The target was a substrate-binding domain-containing protein from Actinomycetes, and the sequence shown may be only one domain of it. Domains with this name commonly recognise small molecules.

Target sequence: MSAAHFGGARAVTAHLTALGHRRIGVVGGPHNWLAGQARLAGHTSALADVGVLADPALVRSAEPTAELGHRAAAELLDLPDRPTALVCFNDKAAVGALAAATERGLRVPADLSVTGFDDIDLASATTPRLTTVRQPLQEMGRIAVGLLVRLLDQHQLEALHIELATELVVRESTGPVPA

The site lay largely along a helical stretch from Leu137 to Leu152, rich in leucine, valine and alanine. Around it were the N-terminal residues Met1 to His5, loops carrying Trp33, Phe89, Asp118 and Ile120, and a loop running from Leu157 to Thr166. Charged residues, including Lys92, Asp121 and Arg134, were scattered among the greasy ones.

The binder was a minibinder of 74 residues. Every structure and every outcome below was computed, and nothing was measured in a laboratory.

Starting binder: MSEEEKRKKRIIKAAKEVVKMLARYYVEFFESEEEFIKAFLSEKGQEILKDGFEEEGLGKYFNEELLEELKELQ

Predicted structure:
């Protein structure tokens, strides 16, 4: 399991629980994606830190497009005791969640917090701009060049522990849990 | 073939092996090897790789020929 996926998702949910959220919906990726499994595990870990057990009824799985993210978010927001925040698999799915919130008259972040993942250019172009996770592309490139040099020096490339750090980028799509 | 051409071919071969290995390592955590390679060779990814090549004294080998060879791994 990649520490970057787990750690990034844990940081997102910890940010939300520090803001008072407890009933958090998950607009997740397909069930069989290892990145999705790692992110869900990170989310669950952060909930456990504040004494909240993961609730499968608050999790939806779909391909992380804006269209399918919208549908999954709509289902979660239509629950009788709706979540106060949505953690989305990626920024594209989060755009769909923002649309679902707007259609329901929910203000982000006043009524609903929404987060994404990846910090693609889209995350800074939404209204509100998305709280999201920036992946460490720079570290991946540095690792690649280091491995290249090792190969040129005739070293074998054995199993590697690649530690990648993520960065939580807090923007305007998250706020305190509504009263 | 010249010594410079031999070194260029060794570097291209090594780079392809590194990319293949990282793609296989990350396939457990990404949608596919194609999506990994696409992100890795994006404009920002290329910028990072170029900086790394230059830091190691390999800057002249970070060129269009290398990039074309790496893109063919998709």
């Amino acid at each position: 399991m990649s520490a970057a996926h787990f750690g990034g998702a844990r940081a997102v949910t910890a940010h939300l629980t520090a803001l008072g959220h407890r009933r958090i919906g998950v607009v997740g990726g397909p069930h069989n994606w290892l990145a999705g499994q790692a992110r869900l595990a990170g989310h669950t870990s952060a909930l456990a830190d504040v004494g909240v057990l993961a609730d499968p009824a608050l999790v939806r799985s779909a391909e992380p497009t804006a269209e399918l993210g919208h549908r999954a978010a709509a289902e979660l927001l239509d629950l009788p005791d709706r979540p106060t925040a949505l953690v989305c698999f990626n920024d594209k799915a989060a755009v769909g969640a923002l649309a679902a919130a707007t259609e329901r008259g929910l203000r982000v972040p006043a009524d609903l917090s929404v987060t994404g993942f990846d910090d693609i250019d889209l995350a800074s172009a939404t209204t509100p701009r998305l709280t999201t996770v920036r992946q460490p592309l720079q570290e991946m490139g540095r690792i690649a060049v280091g491995l290249l040099v090792r190969l040129l020096d005739q070293h074998q490339l054995e199993a590697l522990h690649i530690e990648l750090a993520t960065e939580l980028v807090v923007r305007e799509s998250t706020g305190p849990v509504p009263a | 073939m010249s010594e410079e051409e031999k070194r260029k071919k060794r570097i291209i071969k090594a780079a392809k092996e590194v990319v293949k290995m990282l793609a296989r390592y990350y396939v457990e955590f990404f949608e596919s090897e194609e999506e990994f390679i696409k992100a890795f060779l994006s404009e920002k990814g290329q910028e990072i790789l170029k900086d790394g090549f230059e830091e190691e004294g390999l800057g002249k080998y970070f060129n269009e020929e290398l990039l074309e060879e790496l893109k063919e791994l998709q």

Each mutant was compared with the parent, meaning the best design so far. The starting binder was the first parent, and its model gave no placement on the target that could be trusted.

## Mutant 1: positions 22, 28, 29 and 53

The first mutant was p.Leu22His/Glu28Asp/Phe29Trp/Phe53Arg. Predicted binding was reduced, so the starting binder remained the parent. Positions 22, 28 and 29 lay on the binder's helix 1, and position 53 on helix 3.

Neither parent nor mutant had a reliable placement, so no contact could be compared. Two of the mutations exchanged a hydrophobic side chain for a polar or charged one, which may have cost greasy surface, but the four changes came together and none could be blamed alone.

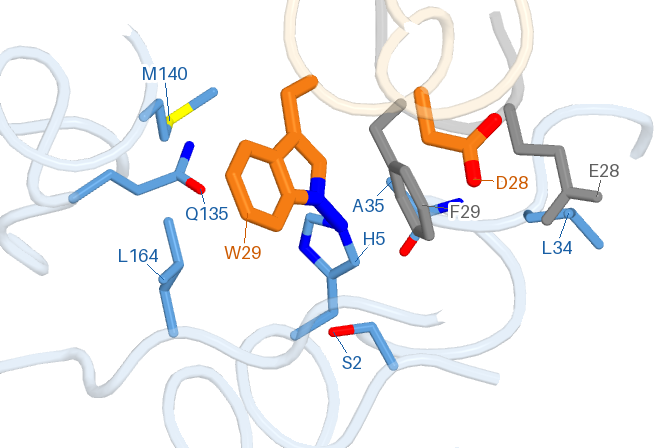
Close-up of p.Phe29Trp and p.Glu28Asp, with the old side chains gray, the new ones orange and target residues, including His5, Gln135 and Met140, blue. These views use one predicted model apiece and draw its polar contacts as dashes; the description keeps to bonds found in a majority of the models.

## Mutant 2: positions 14 and 26

Next came p.Ala14Ser/Tyr26Met, both on helix 1. Predicted binding was essentially unchanged, and the parent was kept.

Ala14Ser added a small hydroxyl, while Tyr26Met replaced an aromatic ring with a flexible, greasy chain. With no dependable placement before or after, the contacts could not say whether both mutations were neutral or whether one offset the other.

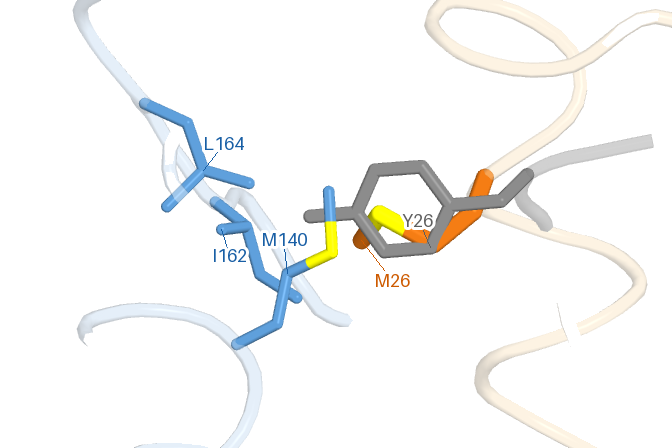
Close-up of p.Tyr26Met, with target residues Met140, Ile162 and Leu164.

## Mutant 3: positions 25, 29 and 39

The third mutant was p.Tyr25His/Phe29Gln/Ala39Gln, with two mutations on helix 1 and one on helix 2. Predicted binding was improved, and this mutant became the parent.

A well-defined interface now appeared. The His25 side chain hydrogen-bonded to the backbone of the target's Leu160 and Ile162 and rested against Leu160. Gln29 lay against the target's Ala4, and its side chain hydrogen-bonded to Gln135 and to the backbone of Leu164, while its own backbone also bonded to Gln135. Gln39 sat against Asp118 and Ile120.

Polar side chains probably suited this edge of the site because it offered polar partners, including exposed backbone. How the benefit divided among the three mutations was not resolved.

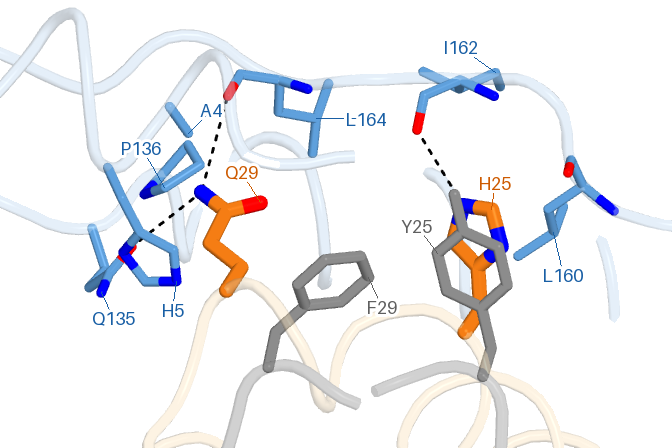
Close-up of p.Phe29Gln and p.Tyr25His, with target residues including Ala4, Gln135, Leu160, Ile162 and Leu164.

## Mutant 4: position 49

Here a single mutation, p.Leu49Ile, was made on helix 3. The mutant scored level with the parent, which was retained.

Leu49 had only light contact with the target's Gly141, Ala144 and Val145, and Ile49 kept just a slight touch on Val145. The two side chains are similar in size and equally greasy, which likely explains why so little changed.

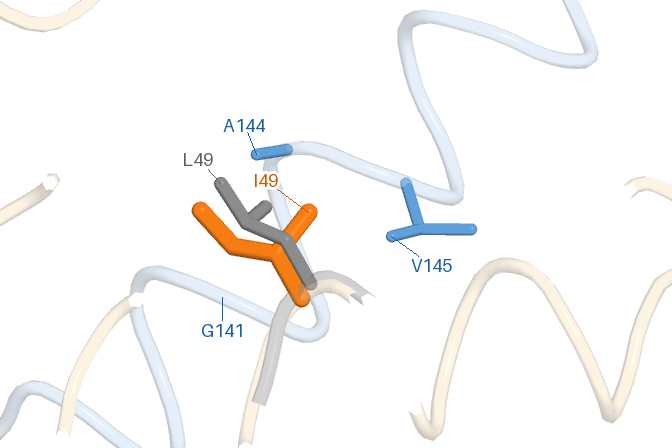
Close-up of p.Leu49Ile, with target residues Gly141, Ala144 and Val145.

## Mutant 5: positions 26 and 28

p.Tyr26Phe/Glu28Asp changed two neighbouring parts of helix 1. Predicted binding was improved, and the mutant became the new parent.

Tyr26 had rested against the target's Met140 and Leu164 while its side chain hydrogen-bonded to the backbone of Ile162. Phe26 kept the greasy contacts but lost that bond. Glu28 had touched Met1; Asp28 did not, though the backbone at this position still bonded to His5. Elsewhere, the binder's Lys44 gained a salt bridge with the target's Asp119.

The mutated positions themselves only lost contacts, so the listed interactions did not clearly account for the gain. The new salt bridge may have helped, and the two mutations were not separated.

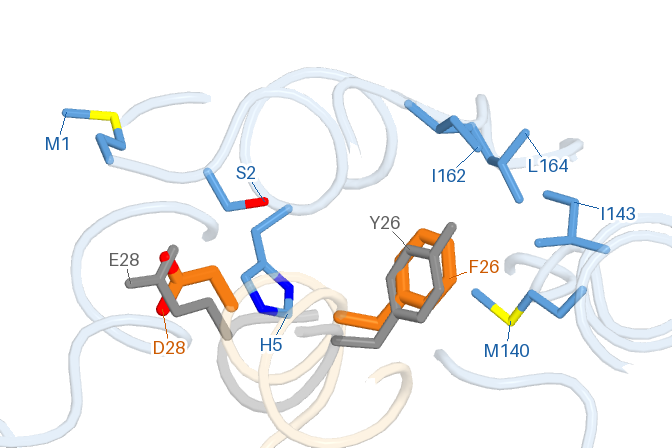
Close-up of p.Tyr26Phe and p.Glu28Asp, with target residues including Met1, His5, Met140, Ile162 and Leu164.

## Mutant 6: positions 43, 44, 52 and 61

This mutant carried p.Glu43Leu/Lys44Arg/Gly52Asp/Tyr61Phe. It scored above the parent and replaced it.

On helix 3, Glu43 had sat near the target's Asp121, which carries the same charge. Leu43 lay against Asp121 and its backbone hydrogen-bonded to it. Arg44 preserved the salt bridge that Lys44 had made with Asp119, added a backbone hydrogen bond to Asp121, and rested against Arg134 and Leu137 despite sharing Arg134's charge. Gly52 had just grazed Val145; Asp52 contacted it more fully, and its side chain hydrogen-bonded to the backbone of Arg142. Position 61, in a loop, had no steady target contact in either version.

Relief of the repulsion between Glu43 and Asp121 was one plausible contribution, but the four mutations shared the credit.

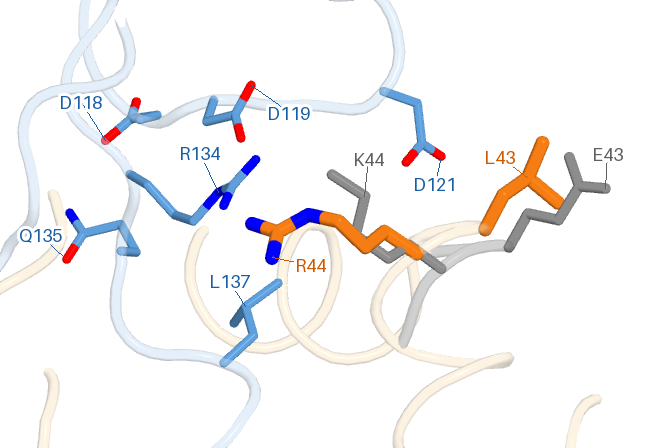
Close-up of p.Lys44Arg and p.Glu43Leu, with target residues including Asp119, Asp121, Arg134 and Leu137.

## Mutant 7: position 30

p.Phe30Tyr added one hydroxyl to a ring on helix 1. Predicted binding was reduced, and the parent stayed in place.

Both Phe30 and Tyr30 lay against the target's Gln135 and Met140. Away from the mutation, the binder's Phe40 lost its contact with Ala144, and Leu43 lost its backbone hydrogen bond to Asp121. The new hydroxyl brought polarity beside Met140 without any recorded hydrogen bond in return, which may be why it did not pay.

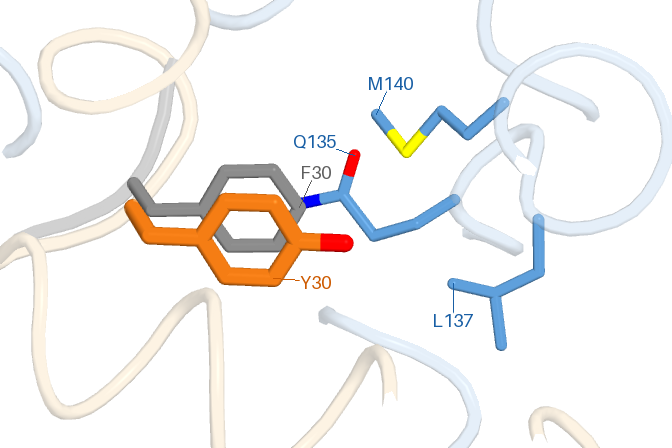
Close-up of p.Phe30Tyr, with target residues Gln135, Leu137 and Met140.

## Mutant 8: position 47

p.Glu47Arg reversed a charge on helix 3. Predicted binding was improved, and the mutant was carried forward as the parent.

Neither Glu47 nor Arg47 kept a steady contact with the target. The interface therefore gave no direct explanation, and the reason for the gain remained open.

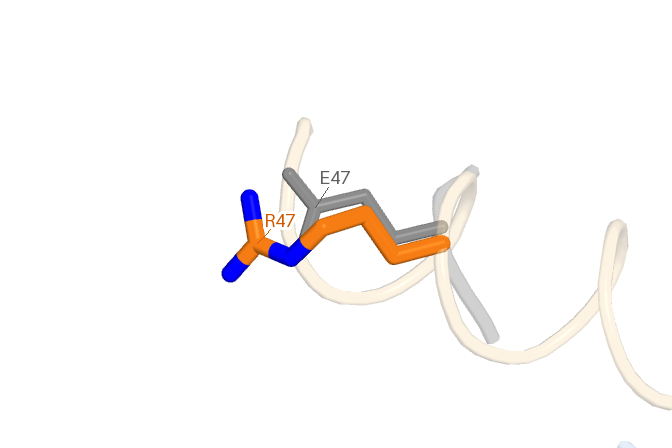
Close-up of p.Glu47Arg, with no target residue close enough to be drawn.

## Mutant 9: positions 26 and 48

The next mutant, p.Phe26Val/Ile48Val, trimmed one side chain on helix 1 and another on helix 3. Predicted binding was greatly reduced, so the parent was unchanged.

Phe26 had touched the target's Met140 and Leu164; Val26 reached only Met140. Ile48 had rested against Leu137 and Gln138, and Val48 kept only Gln138. The binder's Phe36 gained a contact with Met140, but Met21 lost Ala159, the His25 side chain lost its hydrogen bond to the backbone of Ile162, and Leu43 lost its contact with Asp121.

Smaller side chains probably left less greasy surface in contact, although the pair did not show which mutation mattered more.

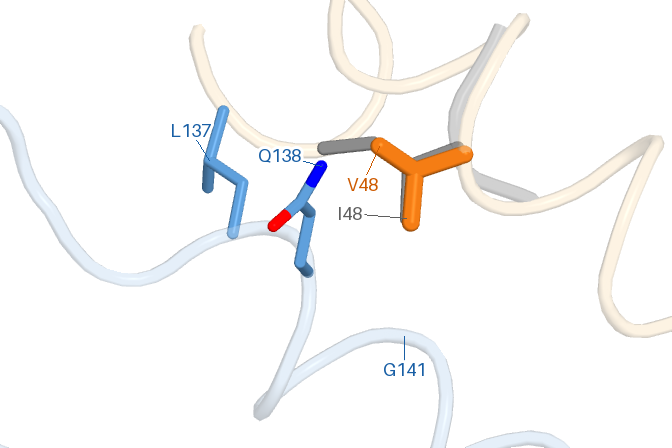
Close-up of p.Ile48Val, with target residues Leu137, Gln138 and Gly141.

## Mutant 10: positions 15, 26 and 53

p.Ala15Leu/Phe26Trp/Phe53Met changed helix 1 twice and helix 3 once. The mutant scored far below the parent, which was kept.

Some contacts grew. Leu15 lay against the target's Leu148, which Ala15 had only brushed. Trp26 kept Met140 and Leu164, added Ile143, and its side chain hydrogen-bonded to the backbone of Ile162. Met53, however, retained only a faint touch on Val145, where Phe53 had rested against both Val145 and Leu148. Elsewhere, Val18 lost Leu148, Met21 lost Ala159, and Glu35 lost its salt bridge with Lys92, while Leu22, Gln29 and Asp52 each gained a contact.

The extra bulk on helix 1 may have displaced neighbouring side chains, but no single mutation could be held responsible.

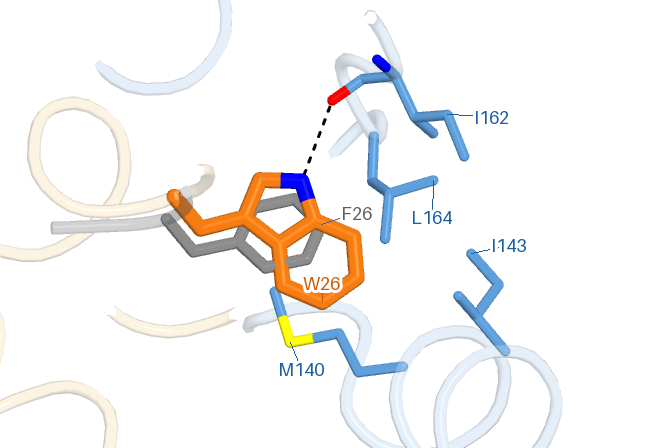
Close-up of p.Phe26Trp, with target residues Met140, Ile143, Ile162 and Leu164.

## Mutant 11: position 42

p.Ser42Tyr placed a large aromatic residue in a loop of the binder. Predicted binding was greatly reduced, and the parent remained.

Ser42 had lightly touched the target's Asp121 and Leu137. Tyr42 touched only Asp121, and the neighbouring Leu43 lost its backbone hydrogen bond to that same residue. The simplest inference was size: a bulky ring seemed to fit poorly where a small side chain had sat.

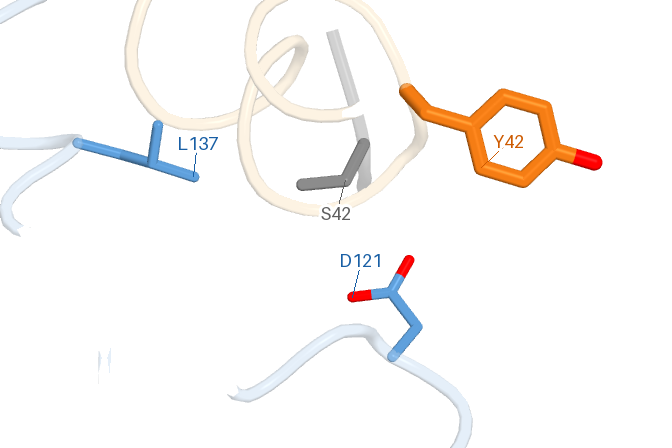
Close-up of p.Ser42Tyr, with target residues Asp121 and Leu137.

## Mutant 12: positions 38 and 40

p.Lys38Glu/Phe40Trp altered helix 2. Predicted binding was much reduced, and the parent was retained.

Lys38 had sat near the target's Lys92, a like charge, and Glu38 turned that into a salt bridge. Phe40 had lain against Met140, Gly141 and Ala144; Trp40 lost Ala144. Gln39 also lost its contact and side-chain hydrogen bond with Asp118, gaining Leu137 instead, and Met21 lost Ala159. Glu31 gained a contact with Asn90.

The new salt bridge evidently did not offset the rest. The larger Trp40 ring may have fitted less well, but the pair left this unproven.

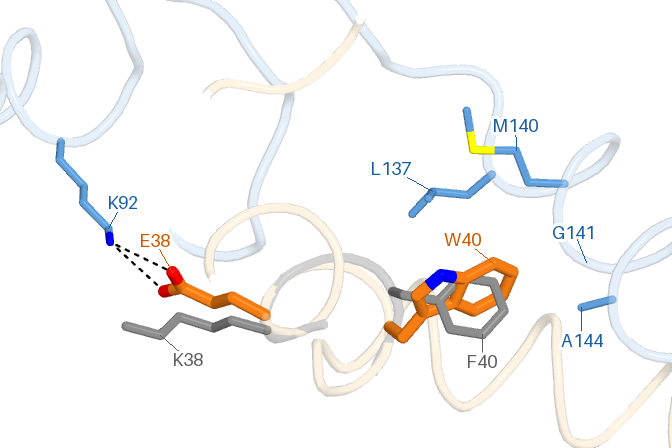
Close-up of p.Phe40Trp and p.Lys38Glu, with target residues including Lys92, Met140, Gly141 and Ala144.

## Mutant 13: position 31

p.Glu31Val replaced a charged residue with a greasy one in a loop. Predicted binding was improved, and the mutant became the parent.

Glu31 had rested against the target's Trp33 and Phe89 and hydrogen-bonded to Asn90, but it also sat near the like-charged Asp118. Val31 kept both aromatic contacts and gave up the bond to Asn90. Glu35 lost its salt bridge with Lys92. Removing a negative charge near Asp118, beside two aromatic rings, probably outweighed those losses.

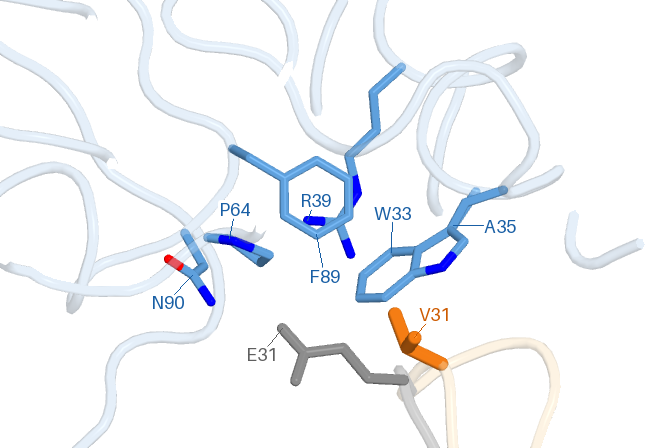
Close-up of p.Glu31Val, with target residues including Trp33, Phe89 and Asn90.

## Mutant 14: position 49

p.Leu49Lys returned to a position on helix 3 that had already been tried as isoleucine. Predicted binding was greatly reduced, and the parent was kept.

Leu49 had made light contact with the target's Gly141, Ala144 and Val145. With Lys49, the model no longer gave a trustworthy placement. A positive charge probably suited this greasy patch badly, whereas the neutral Ile49 had been tolerated.

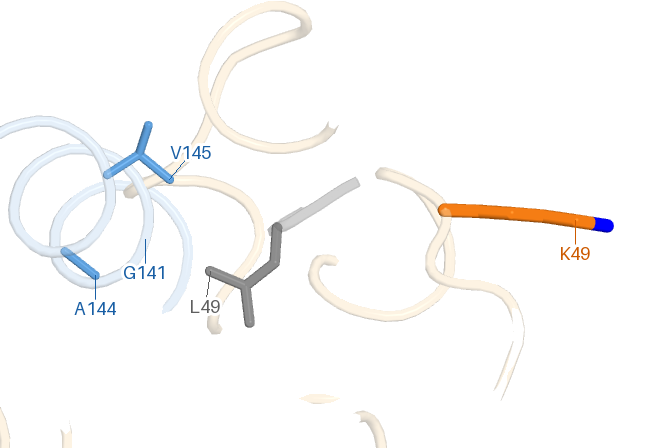
Close-up of p.Leu49Lys, the mutant laid onto the earlier design's pose, with target residues Gly141, Ala144 and Val145.

## Mutant 15: positions 21, 22, 39 and 53

This mutant combined p.Met21Leu/Leu22Ile/Gln39Lys/Phe53His. It scored far below the parent, which stayed as it was.

In the parent, Met21 lay against the target's Leu157, Ala159 and Leu160, and Leu22 against Ala144. The Gln39 side chain hydrogen-bonded to Asp118 and also touched Ile120, while Phe53 rested against Val145 and Leu148. The mutant had no dependable placement, so none of these contacts could be followed. Loss of greasy surface at position 53 may have contributed, but four simultaneous mutations kept the cause uncertain.

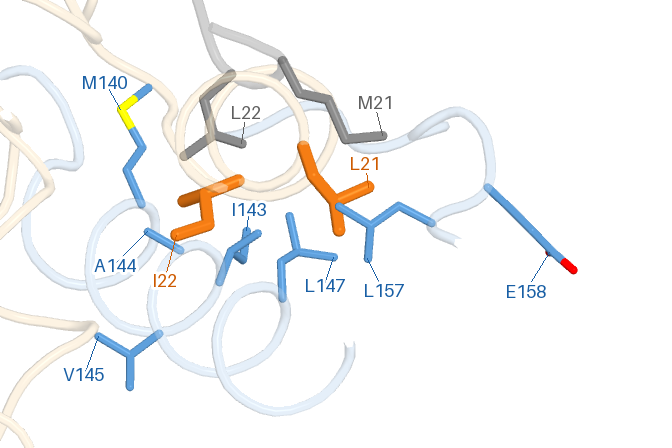
Close-up of p.Met21Leu and p.Leu22Ile, the mutant laid onto the earlier design's pose, with target residues including Ala144, Leu147 and Leu157.

## Mutant 16: position 45

p.Gly45Lys put a long, charged side chain where helix 3 had none. Predicted binding was greatly reduced, and the parent was not replaced.

Gly45 had only brushed the target's Leu137, and the mutant lost any reliable placement. The likeliest reason was that Lys45 was too large, or too charged, for a spot so close to Leu137.

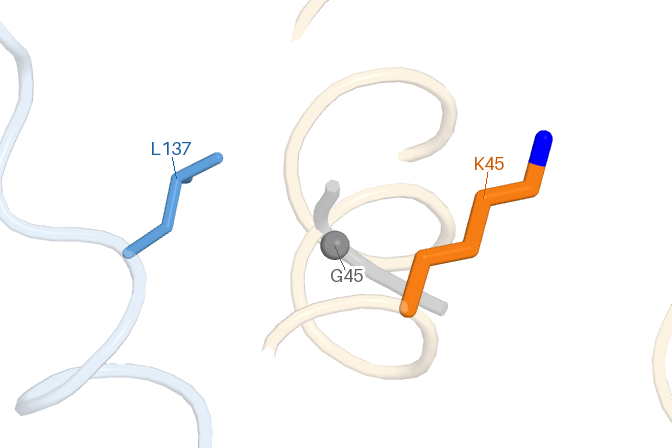
Close-up of p.Gly45Lys, the mutant laid onto the earlier design's pose, with target residue Leu137.

## The final design

The overall best was the p.Glu31Val mutant, which also carried the mutations kept from mutants 3, 5, 6 and 8. Its predicted binding was far better than that of the starting binder, and its modelled interface was well defined.

Final binder: MSEEEKRKKRIIKAAKEVVKMLARHFVDQFVSEEEFIKQFLSLRGQRILKDDFEEEGLGKFFNEELLEELKELQ

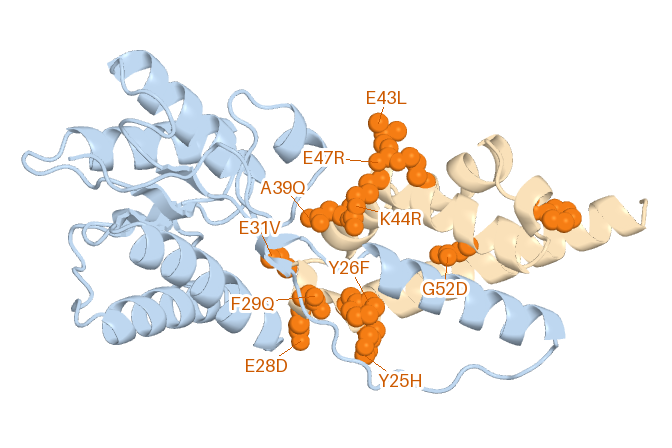
The whole final complex, with the target pale blue, the binder pale orange and the side chains that differ from the start shown as orange spheres.

## What this target wants from a binder

The predictions favored a greasy core. On helix 1, Val18, Met21, Leu22, Phe26 and Phe30 covered the target's helix and the loop near Leu160; on helices 2 and 3, Phe40, Ile48 and Phe53 extended that cover. Position 30 preferred phenylalanine to tyrosine in a direct test. Phenylalanine also looked the safest choice at 26, 40 and 53, but the alternatives tried there came with other mutations, so that lesson is provisional.

Polar side chains were favored at the rim, where they had partners: His25 and Gln29 near the loop from Leu160 to Leu164, Gln39 at Asp118, and Asp52 at the backbone of Arg142. These too arrived in groups, so their separate worth is unknown.

Near Asp118 and Asp121, the predictions favored avoiding negative charge. Valine beat glutamate at 31 on its own, while Leu43 gained only as part of a group. Arg47 helped for reasons the contacts did not show.

Finally, the tight spots were best left alone: a small residue at 42, glycine at 45, and a neutral, greasy side chain at 49. Tyrosine at 42 and lysine at 45 or 49 each cost a great deal of predicted binding as single mutations. A new salt bridge, as at position 38, was no guarantee of a better design.